# Varying a minibinder against a Eubacteriales phosphoesterase

The starting design is a 63-residue minibinder that lies along exposed strands of its target, a phosphoesterase from Eubacteriales.

Target: MKVLVMSDTHGYLTNAMRAIEKNPDVEIIIHLGDYCRDVADLEQLYPDKKFEYVYGNSDFGVGTVEAEKTLEIEGRRVFLTHGHKYSVKWDLDRIIARAEIENAHIALYGHTHVALIDQVCDRMVLNPGSISESRSNLSESYAILDITPEKIDAEFFYI

Starting binder: MKRYIFPNVKNRADLRAKIEAAGLDPYIPQLTQQFGPGPSNVEISFEVDDDGELVRVRYKQPQ

Predicted complex (target, then binder):
């Protein structure tokens, strides 16, 4: 199963819409926050897509939106967080420790606006980058996960 | 569009060495920044457009 992962839209939906439209066969879209209200707009534009999302550090009045959650897709555990509660701008030690508690095969985070993939003790850690404003040598980006019962493959797309 | 494939990448240092051996040094900063120190035994492939800009990077796990 393929899953689209984006983060940090910050009120700019053009690249998010392009990413969704370039991947019409992807049914599940993950948004890692900043702003989760952008997901409400995307849900109206793409009512046939399933959005899974969490709130970020710049999200206020979030109602029932969770700070973090774990999904099960093809028997793989996918942990979602924006990352701001785990000090991901300094290192990944705290998010890796939380992923271990969650028994996650992959932890997805945002916040840094820097696309990254790493693996520690057979757990993947992935940041899709910011789809609206990259803070690295890489352009704005999103990721596609290819999740099977056996493994998770990742592909980054640069805009 | 050009595609490059590096099988069995052991770590970030191995990725850098493979990119250098292929004469693709200009992509080292982008690819090594994104690739953390921990991934091992992955196949890495990337695509560049006609202007030489990186458009996609794939990380494929072993069986």

In the binder's third strand, V55, V57 and Y59 pair backbone to backbone with target Y158, F156 and A154. Its second helix rests against target L138, and the following loop runs beside I117 and D118. Throughout, residues numbered above 100 belong to the target, and the rest to the binder.

All structures and outcomes here come from computation, not measurement. Each mutant is compared with the baseline, the best design so far.

## Q34W

Q: Binder Q34, in the second helix, touches target A115, L138 and F156, and hydrogen-bonds to Y158 and the I117 backbone. What does tryptophan do here?

A: Predicted affinity is far lower. W34 rests on I117, but the binder shifts, and both position 34 and G36 lose their backbone bonds to that residue. The double ring is probably too bulky.

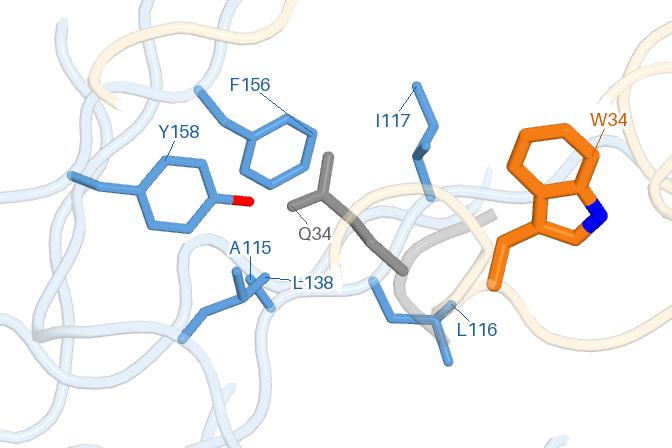
Q34W, with the old side chain gray, the new one orange, and target residues including I117, L138 and F156 blue. Here and below, any dashes link polar atoms that lie close in one sampled model; the text follows the consensus of the predictions, so the two can differ.

## Q33F

Q: Binder Q33 only grazes target V114, L116, S136 and N137. How does phenylalanine compare?

A: Predicted affinity is about the same, so Q33 stays. F33 merely brushes A115 and L116, apparently burying too little surface to matter.

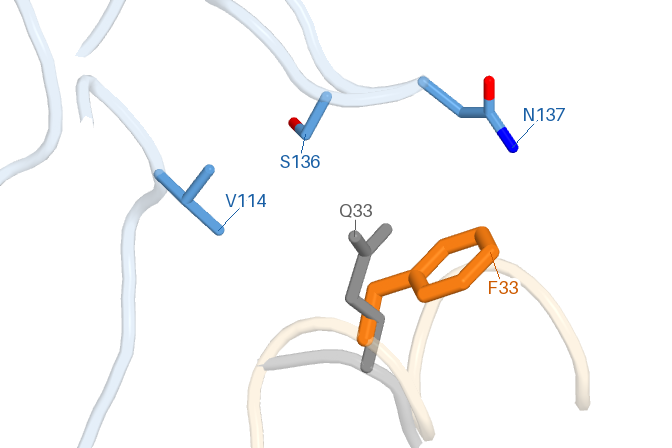
Q33F beside target V114, S136 and N137.

## Q34R and G36P

Q: Binder Q34 and loop residue G36 both bond to the target's I117 backbone. What if they become arginine and proline?

A: The mutant has far lower predicted affinity and cannot be placed reliably on the target. Proline lacks a backbone NH and restricts the loop, which could break the pairing, though arginine may contribute too.

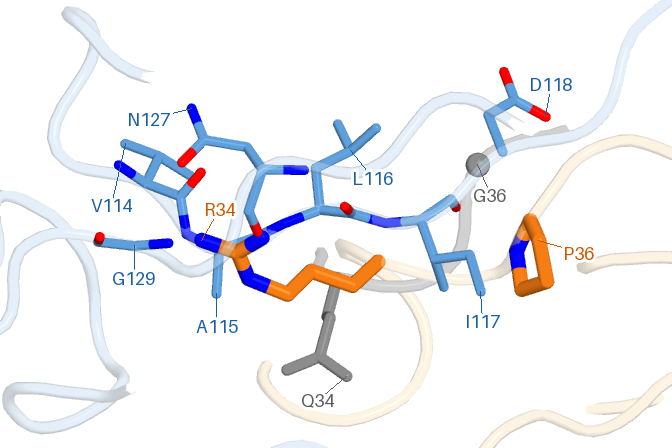
Q34R and G36P laid onto the baseline pose, near target L116, I117 and D118.

## K60H

Q: K60, on the binder's third strand, lies against target D153. Does histidine change anything?

A: Predicted affinity holds level, and K60 stays. H60 hydrogen-bonds to D153, perhaps just exchanging one modest contact for another.

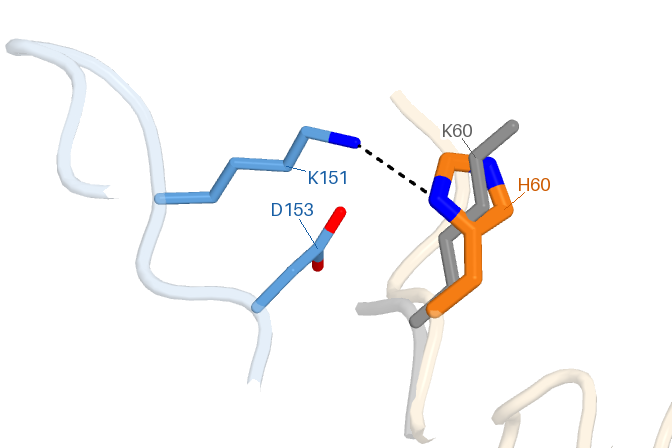
K60H with target K151 and D153.

## Q34V and Q61Y

Q: Binder Q34 bonds to target I117 and Y158, while Q61, near the chain's end, contacts K151 and D153. How do valine and tyrosine fare?

A: Together they give far lower predicted affinity. Y61 reaches I117, Q119 and M124, but V34 hardly meets I117 and loses the backbone bond. That loss is a plausible cause, although neither substitution is tested alone.

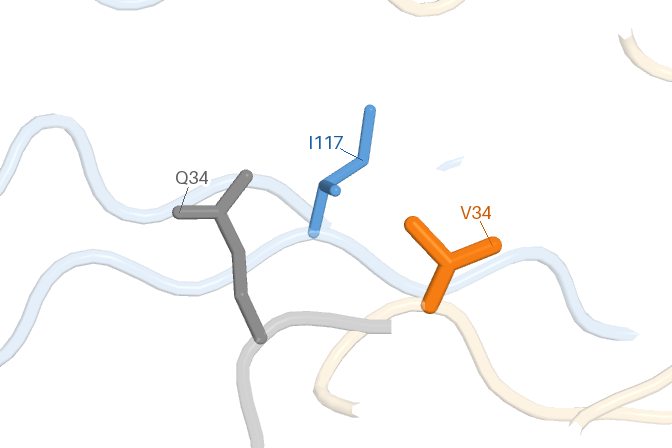
Q34V near target I117, with the old binder laid onto the new pose.

## L54I

Q: Binder L54, in the loop before the third strand, leans on target Y158. What happens with its isomer, isoleucine?

A: Predicted affinity is higher, and L54I enters the baseline. I54 sits against L138, binder Q30 and Q33 gain hydrogen bonds to the N137 backbone, and F35 meets I117, though some packing on A115 and F156 goes. Branching nearer the backbone may help the neighboring helix settle against the target loop.

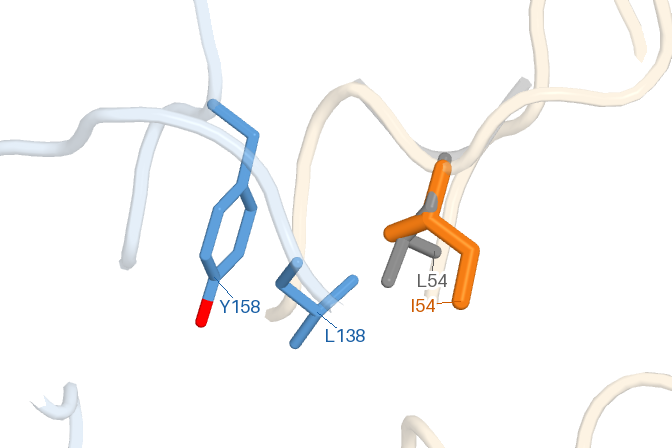
L54I with target L138 and Y158.

## K60R

Q: Binder K60 touches target D153. What about arginine, another positive side chain?

A: There is little change in predicted affinity, so lysine remains. R60 still touches D153 but lies near positive K151, where repulsion may offset any benefit.

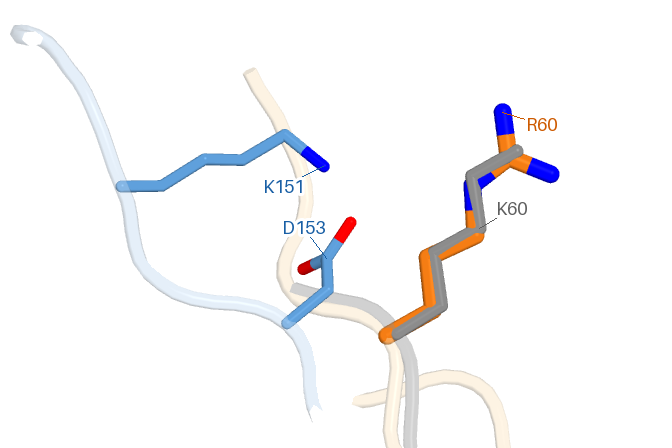
K60R near target K151 and D153.

## R56K

Q: On the binder's third strand, R56 forms a salt bridge with target E155 and rests on F157. What does lysine do?

A: Predicted affinity is essentially unchanged, and R56 stays. K56 keeps both interactions, suggesting that either long, positive side chain serves.

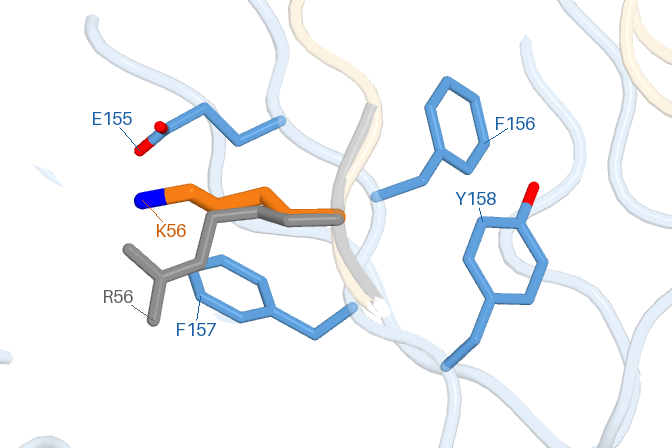
R56K beside target E155 and F157.

## R58Y

Q: Further along that strand, binder R58 lies against target E155. How does tyrosine compare?

A: Predicted affinity is lower, although Y58 touches both A154 and E155. Losing a positive charge beside the acidic E155 probably costs more than the ring adds.

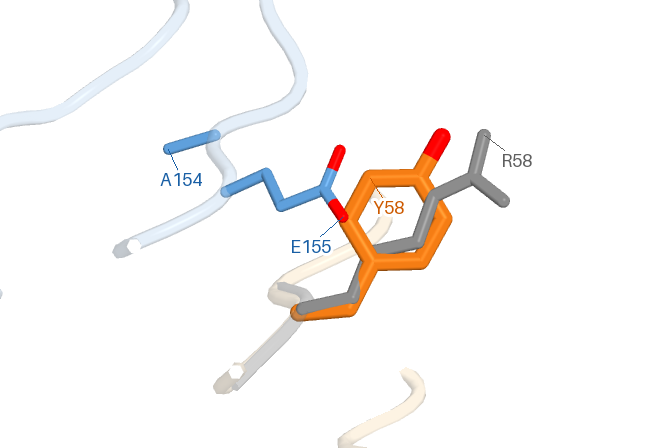
R58Y with target A154 and E155.

## P29E and Q33R

Q: In the binder's second helix, P29 skims target N137, while Q33 now touches S136 and hydrogen-bonds to N137. What follows from glutamate and arginine here?

A: The result is far lower predicted affinity. E29 still skims N137, but R33 loses the glutamine's bonds and only grazes L116. Those lost bonds, or a helix altered by removing proline, could be responsible.

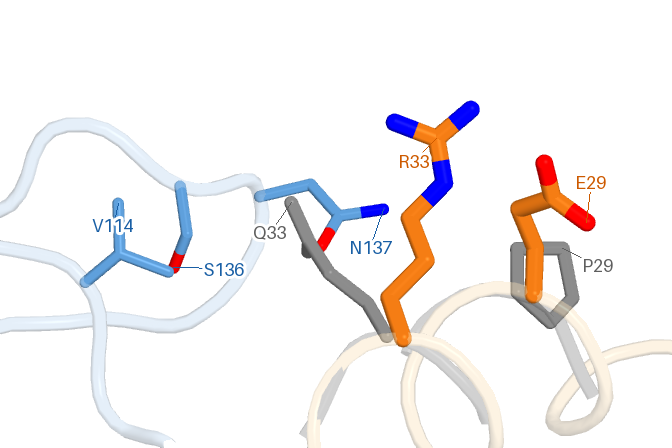
P29E and Q33R near target V114, S136 and N137.

## Q33T

Q: What if binder Q33, with its contacts to target S136 and N137, becomes threonine on its own?

A: Predicted affinity barely moves, and the baseline stands. T33 only brushes L116 and N137, so the glutamine's bonds seem dispensable. The previous drop more likely reflects P29E, the arginine itself, or both.

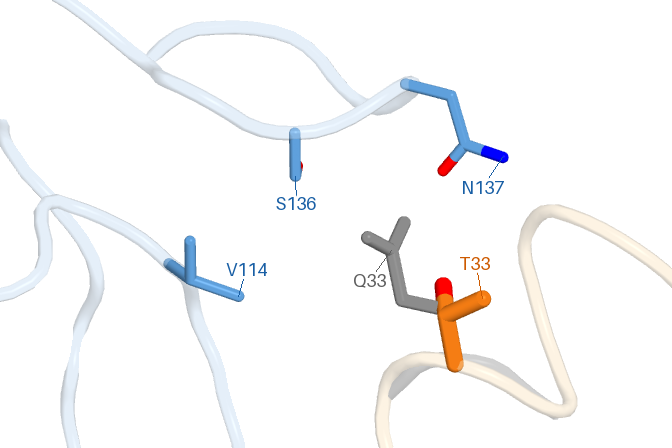
Q33T beside target V114, S136 and N137.

## P39I

Q: Binder loop residue P39 rests on target D118. What does isoleucine do there?

A: This mutant has higher predicted affinity and becomes the baseline. I39 hydrogen-bonds to D118 through its backbone. Replacing proline frees a backbone NH, which may matter more than the new side chain.

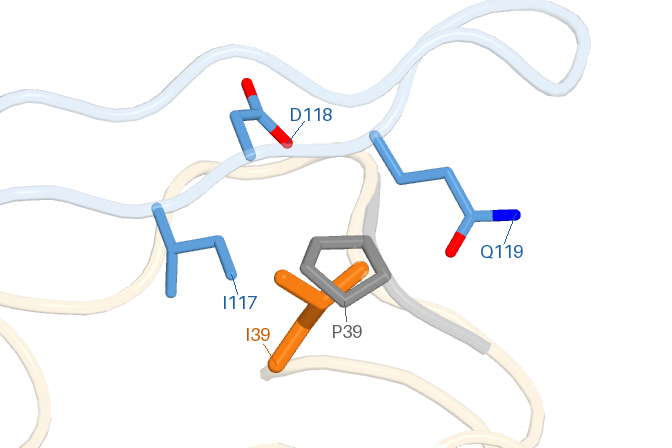
P39I with target I117, D118 and Q119.

## Q34T and V57S

Q: Binder Q34 pairs with target I117, touches F156 and hydrogen-bonds to Y158. Binder V57 pairs with F156 and leans on Y158. How do threonine and serine fare?

A: Predicted affinity is higher, and both substitutions are carried forward. The backbone pairings survive, T34 still touches F156, and S57 now supplies the hydrogen bond to Y158. That handover may suit the tyrosine's hydroxyl, but neither substitution can be credited separately.

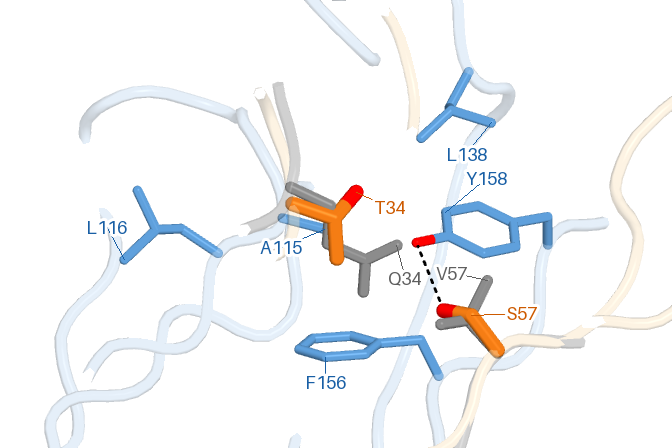
Q34T and V57S near target L138, F156 and Y158.

## P29L and Q33I

Q: Binder P29 grazes target N137, and Q33 now lies against V114 and S136. What if they become leucine and isoleucine?

A: Predicted affinity comes out far lower. L29 has no consistent target contact, and I33 scarcely reaches I117. Both mutants lacking P29 fare badly, hinting that proline shapes the helix, though it is never changed alone.

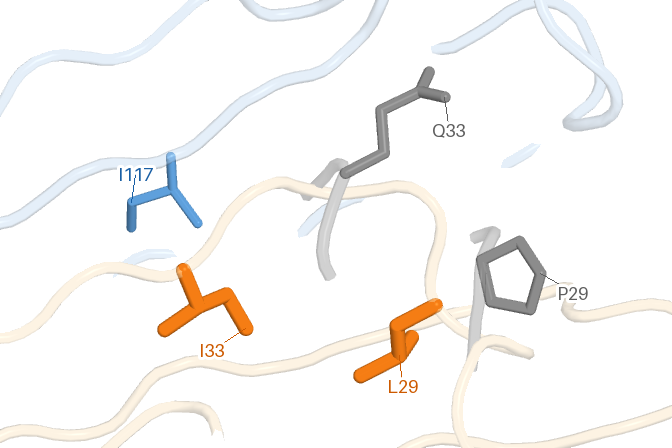
P29L and Q33I with target I117, the old binder laid onto the new pose.

## V55L and R58P

Q: In the binder's third strand, V55 pairs with target Y158 and R58 touches E155. What do leucine and proline do?

A: Predicted affinity is far lower, and no dependable pose emerges. Proline probably disrupts the strand, besides removing a positive charge, but an effect of V55L cannot be excluded.

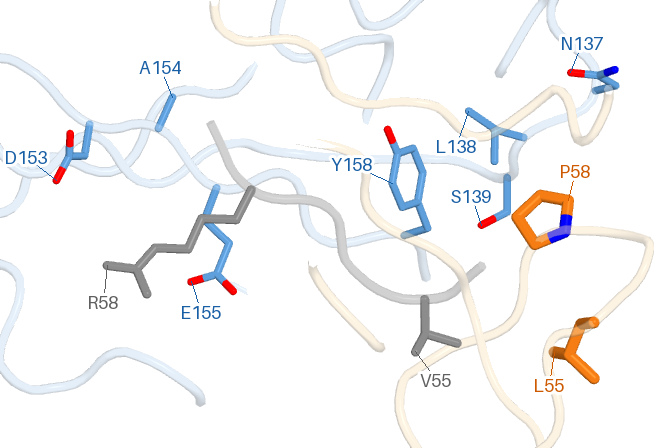
V55L and R58P laid onto the baseline pose, near target A154, E155 and Y158.

## T34L

Q: Binder T34 pairs with target I117 and touches F156. How does the larger, nonpolar leucine compare?

A: The two are about equal in predicted affinity, so T34 stays. L34 keeps both interactions and adds contact with A115, L116 and L138. Preserving the backbone bond seems to count for more than extra packing.

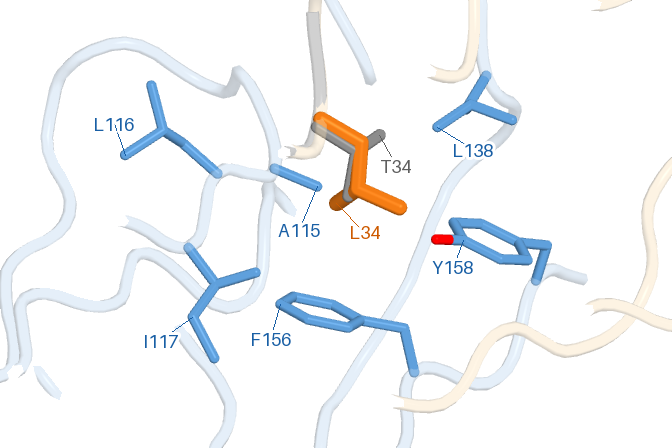
T34L among target A115, L116, I117, L138 and F156.

## What this target wants from a binder

The best design carries L54I, P39I, Q34T and V57S, and its predicted affinity is far higher than the starting design's.

Final binder: MKRYIFPNVKNRADLRAKIEAAGLDPYIPQLTQTFGPGISNVEISFEVDDDGEIVRSRYKQPQ

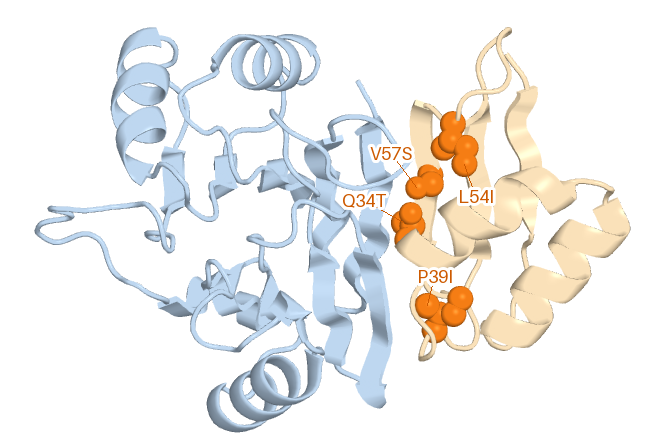
The final complex, with the target pale blue, the binder pale orange, and side chains that differ from the start as orange spheres.

The predictions favor an interface built on backbone hydrogen bonds. Binder positions 55, 57 and 59 pair with target Y158, F156 and A154, positions 34 and 36 hold I117, and positions 38 and 39 reach D118.

Around that frame, they favor isoleucine at 54 against target L138, isoleucine over proline at 39, and positive side chains near E155: arginine or lysine at 56, and arginine over tyrosine at 58. Threonine or leucine suits 34 alongside serine at 57, which can bond to Y158. Positions 33 and 60 tolerate the single substitutions tried.

The predictions argue against tryptophan at 34, or other changes that break its pairing with I117. Less certainly, because the evidence comes from paired substitutions, they also discourage placing proline at 36 or 58 and removing it from 29.